Interviewer: The target is a DUF2769 domain-containing protein from Methanoregula, possibly just one domain of it: MMKPDTTKVEDSDANVQTCMKYCGSCPSYRQNALSRYEPGWLFCSRGTSAAPRMKEAGCFCPACELFARHSLVIGHFCERH

The starting binder is an antibody Fv: VH: QVQLVQSGAEVKKPGSSVKVSCKASGGTLSDYFVSWVRQAPGQGLEWMGWILAIGGITNYAQKFQGRVIITADESSNTAYMELNSLKSEDTAVYYCAKLNTYYSRRNPNSLTLSLDIWGQGTMVTVSS VL: DIVLTQTPLSLPVSLGDQASISCRSSQSVVYFYGYPYLHWYLQKPGQSPKLLIYKVSNRYSGVPDRFSGSGSGTDFTLKISRVEAEDLGVYFCSQVGLRWIVTFGAGTKLELK

Computed backbone of the complex, before any changes:
């Protein structure tokens, strides 16, 4: 399966704070202005962004604390698959 | 091509601090994870930490936690490594290196996470 | 914490010899997207380290085909089919793991007999 697994990360305020530290710097997040759409954060729990016509630019999910803590394997959670 | 040019050699006394610079050219520093690696004379390579410049996000090796501060200045396209409370065993060549983090979702095999571009090194000598 | 153990620490050779350097990892180096993030660097005398081999067996741009990497699990090998003078120096294995923490082996000095 090519789709990221969004069932491993709890949708909590603590996890949102961690996500805000990393995702705000991510190229795909910045270049697609993902702050303007839902979900605004924590795509590894909440699923893909509603942003139209997302352009892939880069993904730093593998460097994130949540990625390591939850043994995630693939990134690009914000992007449609 | 991307090049990393470091500041010149320094001689320091024990207890002082040193701040080494690493200027990127041929690309924007904000797009890079910059690692710092040191090498004491006749010894191996020792990773100190990295910074993602655009967010100021850092990760330090446990050995250096509390003594190292890695920063970046996007406007000058320069990363910095500051090491405090210097001891004689901190005498080493200090390198900056770019971590290769580019990959696409269609070709995840292109993700290497290798240190593909290195600065020339900065000799820091700590002596009384 | 992951530990990389290189053997030998010193490898005396004659020019034209085949050389083989081992790197053993204390745990798997397979991480993101199921790939092994184990690399080899060469540091020639007086120079910065340079990338030779990434992800076990892939030669970096400009690296001659006399260099080859292999291995699986926790055991990895760098081979040089015919040593040339320009190959002398210290070889480091390295891996990058969770949170992109970087680890190096202690190095193997390839030197003339």
């Amino acid at each position: 399966m090519m789709k990221p697994d969004t069932t491993k990360v709890e949708d909590s305020d603590a996890n949102v704070q961690t996500c805000m530290k990393y995702c705000g710097s991510c190229p795909s997040y910045r270049q697609n202005a993902l702050s303007r759409y839902e979900p605004g954060w924590l795509f590894c729990s909440r699923g893909t962004s509603a942003a139209p016509r997302m352009k892939e630019a880069g993904c730093f999910c593998p460097a994130c604390e949540l990625f390591a803590r939850h043994s995630l394997v693939i990134g690009h959670f914000c992007e449609r698959h | 091509q991307v090049q990393l040019v470091q500041s010149g050699a320094e001689v320091k006394k024990p207890g002082s601090s040193v701040k080494v610079s690493c200027k990127a050219s041929g690309g924007t520093l904000s797009d890079y994870f910059v690692s710092w690696v040191r090498q004491a004379p006749g010894q191996g390579l020792e990773w100190m930490g990295w910074i993602l410049a655009i967010g100021g996000i850092t990760n330090y090796a446990q050995k250096f936690q509390g003594r190292v501060i890695i920063t970046a200045d996007e406007s000058s396209n320069t990363a910095y490594m500051e090491l405090n409370s210097l001891k004689s065993e901190d005498t080493a060549v200090y390198y900056c290196a770019k971590l290769n983090t580019y990959y696409s979702r269609r070709n995840p095999n292109s993700l290497t996470l290798s240190l593909d571009i290195w600065g020339q090194g900065t000799m820091v000598t700590v002596s009384s | 914490d992951i530990v990389l153990t290189q053997t030998p620490l010193s490898l005396p050779v004659s020019l034209g010899d085949q050389a083989s350097i081992s790197c053993r990892s204390s745990q798997s180096v397979v991480y993101f997207y199921g790939y092994p993030y184990l690399h080899w660097y060469l540091q020639k005398p007086g120079q910065s380290p340079k990338l030779l081999i990434y992800k076990v067996s892939n030669r970096y741009s400009g690296v001659p085909d006399r260099f080859s990497g292999s291995g699986s699990g926790t055991d990895f090998t760098l081979k040089i089919s015919r040593v040339e003078a320009e190959d002398l120096g210290v070889y480091f294995c390295s891996q990058v793991g969770l949170r992109w923490i970087v680890t190096f082996g202690a190095g193997t000095k390839l030197e003339l007999k």

Where is the site?

Designer: It spans the target's helical stretch around Lys21 to Gln31 and its loops and helices from Glu56 to His81. Numbering is sequential along each chain; binder residues carry VH or VL, and unlabelled ones are the target's. Every structure and binding effect here is computed, not measured.

Interviewer: In the first round, what does VL p.Leu98Ser + VL p.Trp100Phe do to binding?

Designer: Predicted binding is about unchanged, so the start remains the incumbent, our best so far. VL Phe100 covers Pro62 and Ala63 as tryptophan does, suggesting one ring suffices. VL position 98 only grazes the target either way.

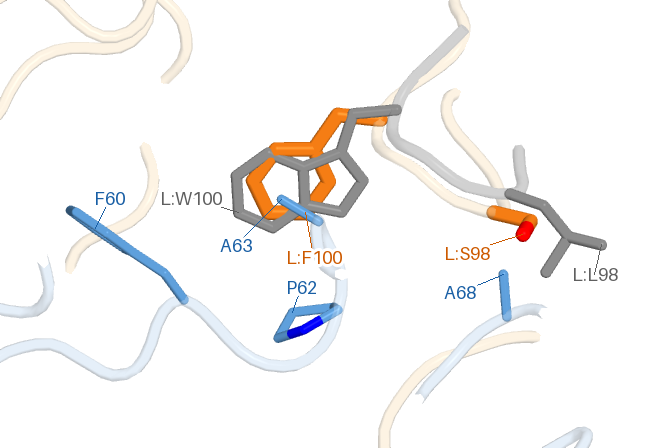
VL p.Leu98Ser + VL p.Trp100Phe, old side chains gray and new orange, with target Phe60, Pro62, Ala63 and Ala68 blue. Only one of the repeated predictions is pictured each time, with dashes for its possible hydrogen bonds; only those that persist from model to model count as bonds in the text.

Interviewer: Is VH p.Leu52Thr + VH p.Ile57Lys + VH p.Tyr103Leu likely to harm binding?

Designer: Yes, harm is predicted. In the incumbent, VH Leu52 meets Phe60, VH Ile57 meets Lys21 and Tyr22, and VH Tyr103 meets Cys59 and His76. The variant has no reliable placement, so lost hydrophobic packing or repulsion from Lys21 is conjecture.

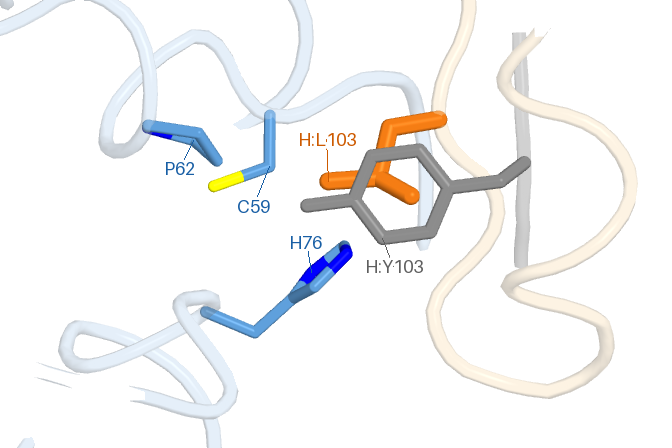
VH p.Tyr103Leu with target Cys59, Pro62 and His76.

Interviewer: Claim: VL p.Phe32His + VL p.Arg99Ser binds better than the incumbent. Agree?

Designer: Disagree; it is predicted to bind worse. VL Phe32 rests on Pro62 and Phe67, while VL Arg99 hydrogen-bonds to Tyr22 and pairs with Glu65. Histidine is more polar and serine much shorter, so either could matter, but the variant's pose is uncertain.

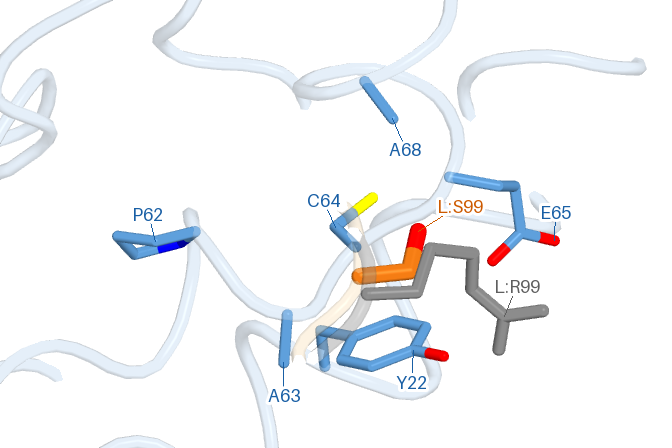
VL p.Arg99Ser with target Tyr22, Glu65 and Ala68.

Interviewer: What follows from VH p.Tyr103Val + VH p.Ser104Asn?

Designer: No real change in predicted binding, and the incumbent stays. VH Val103 only brushes Cys59 and His76, where tyrosine packs, so that ring seems dispensable here. VH position 104 remains at the fringe of Glu56.

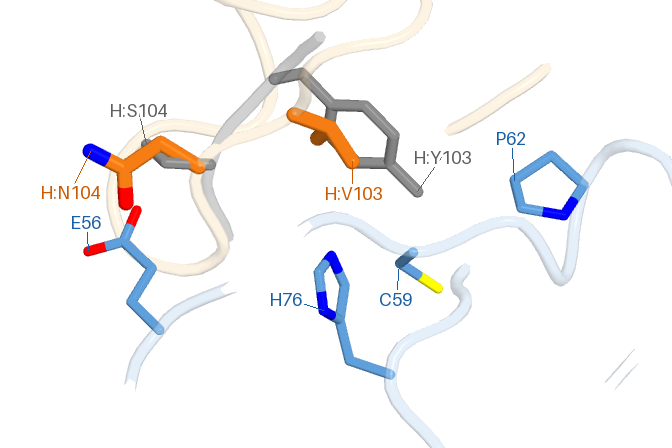
VH p.Tyr103Val + VH p.Ser104Asn with target Glu56, Cys59 and His76.

Interviewer: Would VH p.Phe33Tyr + VH p.Ile54Leu + VL p.Gly34Tyr hurt?

Designer: Yes, predicted binding is far worse. Beforehand, VH Phe33 lies against Phe60 and Ala63, VH Ile54 against Ser25 and Arg30, and VL Gly34 near Val73. Added bulk or altered branching may spoil the fit, but there is no trustworthy pose to check.

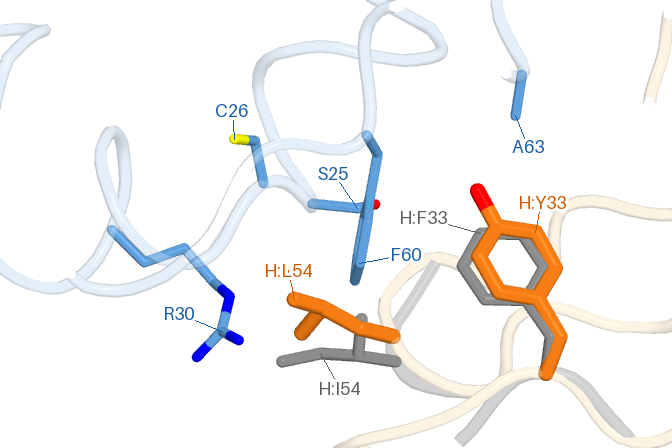
VH p.Phe33Tyr + VH p.Ile54Leu laid onto the incumbent's pose, with target Ser25, Arg30, Phe60 and Ala63.

Interviewer: Suppose I say VH p.Gly55Asn + VH p.Arg105Lys beats the incumbent.

Designer: I disagree; it is modelled as about equal and is not kept. VH Asn55 adds hydrogen bonds to Ser25 and the Lys21 backbone. VH Lys105 preserves the Glu79 salt bridge but loses arginine's bond to the Arg80 backbone. These may cancel, or each matter little.

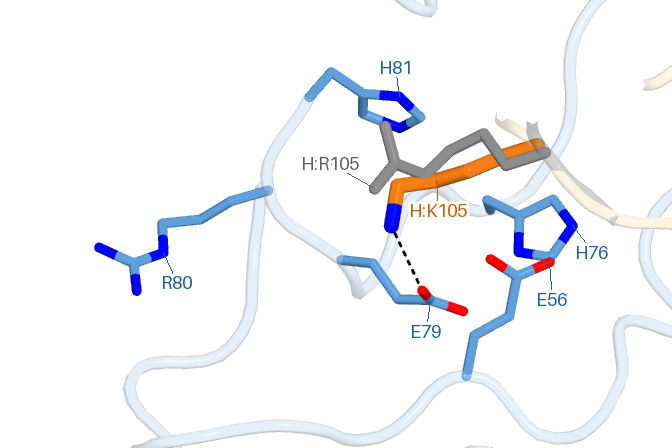
VH p.Arg105Lys with target Glu56, Glu79 and Arg80.

Interviewer: How does VH p.Phe33Pro + VH p.Gly55Glu + VH p.Arg105Val affect binding?

Designer: Predicted binding strengthens, and this becomes the incumbent. VH Pro33 keeps Phe60 but releases Ala63. VH Glu55 packs against Lys21 and Ser25, bringing negative charge near the lysine. VH Val105 trades the Glu79 salt bridge for packing.

Elsewhere, VH Thr101 gains a backbone hydrogen bond with Cys59 and VH Asp31 bonds to Gln31, while VL Arg99 loses its Glu65 bridge. Compact proline may let VH settle differently, though no mutation is isolated.

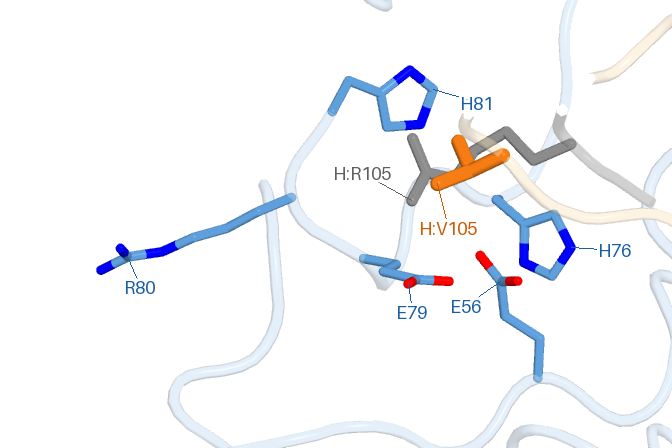
VH p.Arg105Val with target Glu56, His76, Glu79 and His81.

Interviewer: Is VH p.Ile57Val + VL p.Trp100Phe likely to be harmful?

Designer: No, it is predicted to help, and both carry forward. The smaller residues keep their partners: Lys21 and Tyr22 for VH Val57, and Phe60, Pro62 and Ala63 for VL Phe100. VH Leu52 now reaches Tyr22 and VH Thr101 reaches Phe60, so trimming may allow a closer fit.

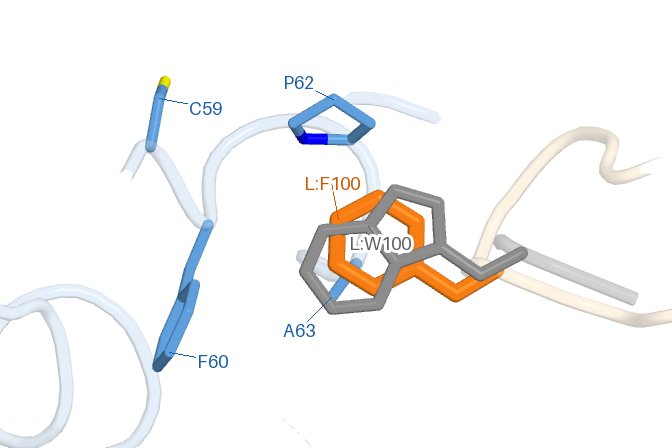
VL p.Trp100Phe with target Phe60, Pro62 and Ala63.

Interviewer: Agree or disagree: VH p.Pro33Phe + VH p.Val57Ile + VL p.Arg99Gly improves on the incumbent?

Designer: Disagree; computed binding is far worse. Glycine removes the VL Arg99 side chain, which bonds to Tyr22 and the Ala63 backbone, while the VH reversions restore bulk beside Phe60 and Tyr22. No dependable pose emerges, and the blame cannot be divided.

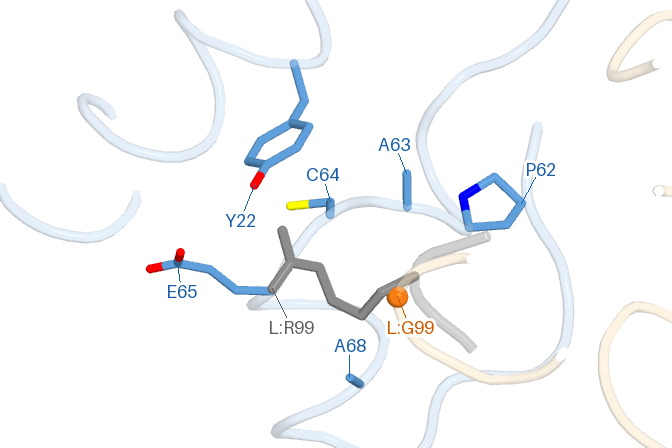
VL p.Arg99Gly with target Tyr22, Pro62, Ala63 and Glu65.

Interviewer: What is the consequence of VH p.Pro33Phe + VH p.Thr101Leu?

Designer: Much weaker predicted binding. VH Phe33 regains Ala63, but VH Leu101 lacks the backbone bond with Cys59. VH Asp31 also loses Gln31, and VH Leu52 loses Tyr22 and Ser25. Extra bulk around Phe60 plausibly shifts VH out of place.

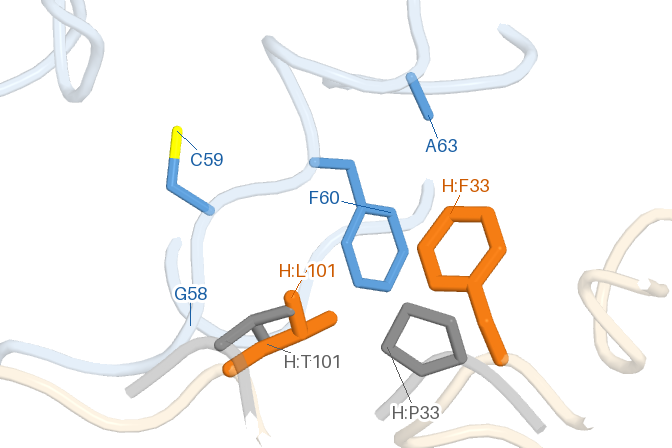
VH p.Pro33Phe + VH p.Thr101Leu with target Cys59, Phe60 and Ala63.

Interviewer: Should we expect harm from VH p.Thr101Asn + VL p.Phe32Tyr + VL p.Tyr33Thr?

Designer: Yes, a large predicted loss. VL Thr33 gives up tyrosine's hydrogen bonds to the Val73 and Gly75 backbone. VL Tyr32 keeps Pro62 and Phe67 but leaves Val73 through Gly75. VH Asn101 still bonds to Cys59, though no longer backbone to backbone. Loosening either target loop could explain it.

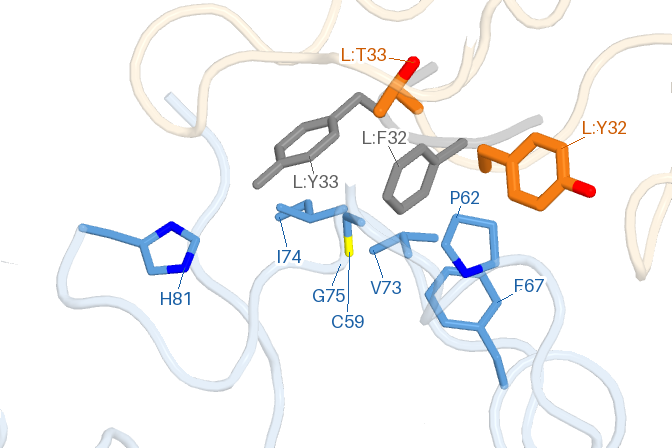
VL p.Phe32Tyr + VL p.Tyr33Thr with target Phe67, Val73, Ile74 and Gly75.

Interviewer: This round's claim is that VH p.Val105Arg + VL p.Leu98Ala is the better binder. Agree?

Designer: Agree, it is predicted to bind better and becomes the incumbent. VH Arg105 swaps valine's packing on His76 and His81 for salt bridges with Glu56 and Glu79 and a bond to the Met54 backbone. VL Ala98 skims Pro62 as leucine does, yet VL Tyr31 gains Pro62 and Phe67. Either charge pairing or freed space could contribute.

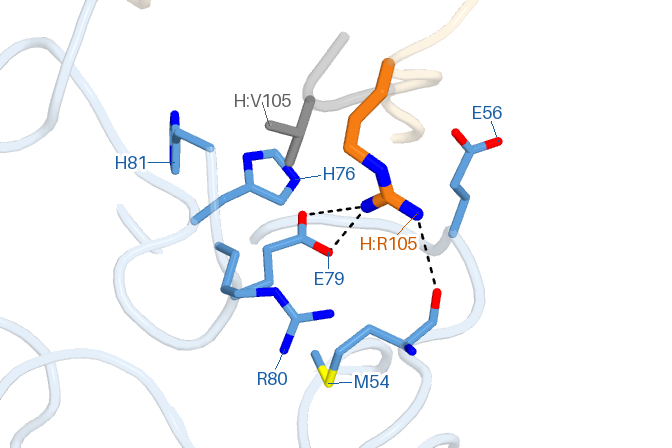
VH p.Val105Arg with target Met54, Glu56 and Glu79.

Interviewer: What happens to binding with VL p.Phe32Leu + VL p.Arg99Lys?

Designer: It is predicted to weaken. VL Lys99 makes a salt bridge with Glu65 but loses the bonds to Tyr22 and the Ala63 backbone, which arginine's branched tip may be better shaped to supply. VL Leu32 also loses Cys59 and Gly75 while gaining Val73, so the cause may be shared.

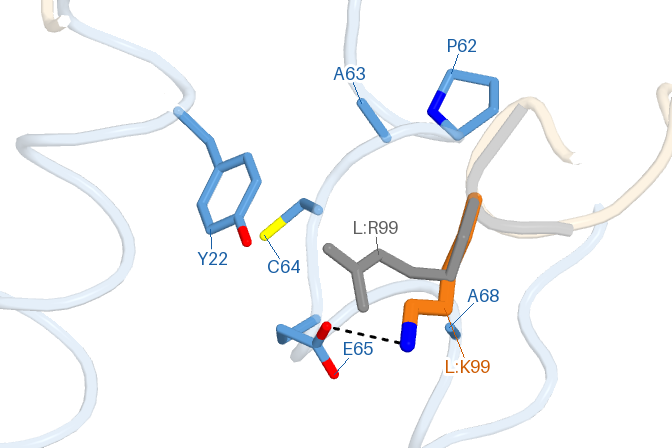
VL p.Arg99Lys with target Tyr22, Ala63 and Glu65.

Interviewer: Is VH p.Arg105Val + VL p.Tyr31Glu likely to damage binding?

Designer: No, a benefit is predicted, and both are kept. VH Val105 gives up the salt bridges and rests against Glu79 and His81. VL Glu31 leaves Pro62 and Phe67 and hardly reaches Val73. Meanwhile VH Tyr103 gains a backbone bond with Ala57 and packing on Cys59, and VH Ser104 meets Glu56. That loop may sit better, but the contacts do not fully explain the gain.

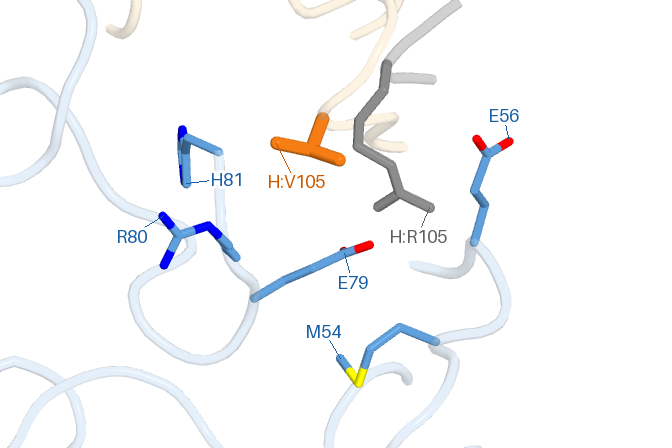
VH p.Arg105Val with target Glu56, Glu79 and His81.

Interviewer: Would you agree that VH p.Thr101Val + VL p.Phe32Tyr + VL p.Phe100Leu outdoes the incumbent?

Designer: No, predicted binding is about equal, so the incumbent stands. VH Val101, shaped like threonine, retains the Cys59 backbone bond and adds Gly58, suggesting the hydroxyl is unnecessary. VL Tyr32 loses Pro62 and VL Leu100 loses Phe60, with no evident net cost.

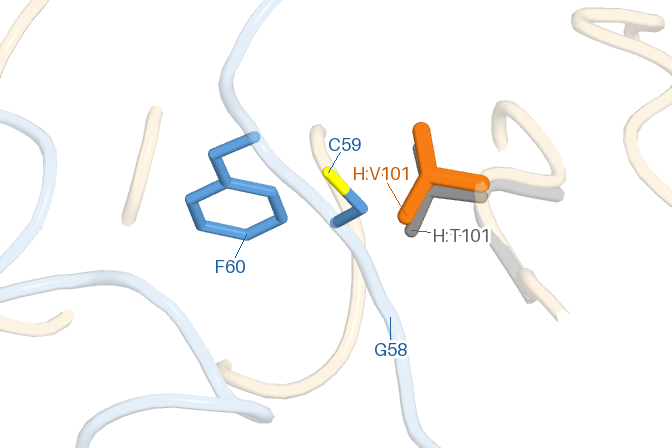
VH p.Thr101Val with target Gly58, Cys59 and Phe60.

Interviewer: Which design is best overall?

Designer: The one carrying VH p.Phe33Pro + VH p.Gly55Glu + VH p.Ile57Val + VH p.Arg105Val + VL p.Tyr31Glu + VL p.Leu98Ala + VL p.Trp100Phe. It has a confidently modelled interface and is predicted to bind far better than the start: VH: QVQLVQSGAEVKKPGSSVKVSCKASGGTLSDYPVSWVRQAPGQGLEWMGWILAIEGVTNYAQKFQGRVIITADESSNTAYMELNSLKSEDTAVYYCAKLNTYYSVRNPNSLTLSLDIWGQGTMVTVSS VL: DIVLTQTPLSLPVSLGDQASISCRSSQSVVEFYGYPYLHWYLQKPGQSPKLLIYKVSNRYSGVPDRFSGSGSGTDFTLKISRVEAEDLGVYFCSQVGARFIVTFGAGTKLELK

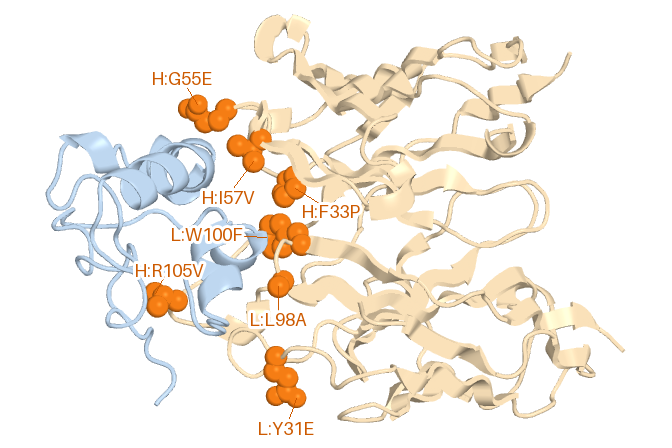
The whole final complex, target pale blue and binder pale orange, with side chains that differ from the start as orange spheres.

Interviewer: So what does this target want from a binder?

Designer: The predictions favor compact, largely hydrophobic cover over Phe60, Pro62 and Ala63, from VH Pro33, VH Leu52 and VL Phe100. They also favor backbone hydrogen bonds along the target's loops: threonine or valine at VH position 101 with Cys59, VH Tyr103 with Ala57, and VL Tyr33 with Val73, beside an aromatic ring at VL position 32.

VL Arg99 links Tyr22 to Ala63, while VH Ile54, VH Glu55 and VH Val57 line the helical stretch. VH position 105 accepts valine, arginine or lysine depending on context, so salt bridges there look optional.

Because the mutations come in groups, these preferences are inferences. With that caution, the predictions argue against bulk at VH positions 33 and 101, a short residue in place of VL Tyr33, and replacing VL Arg99, even with another positive charge.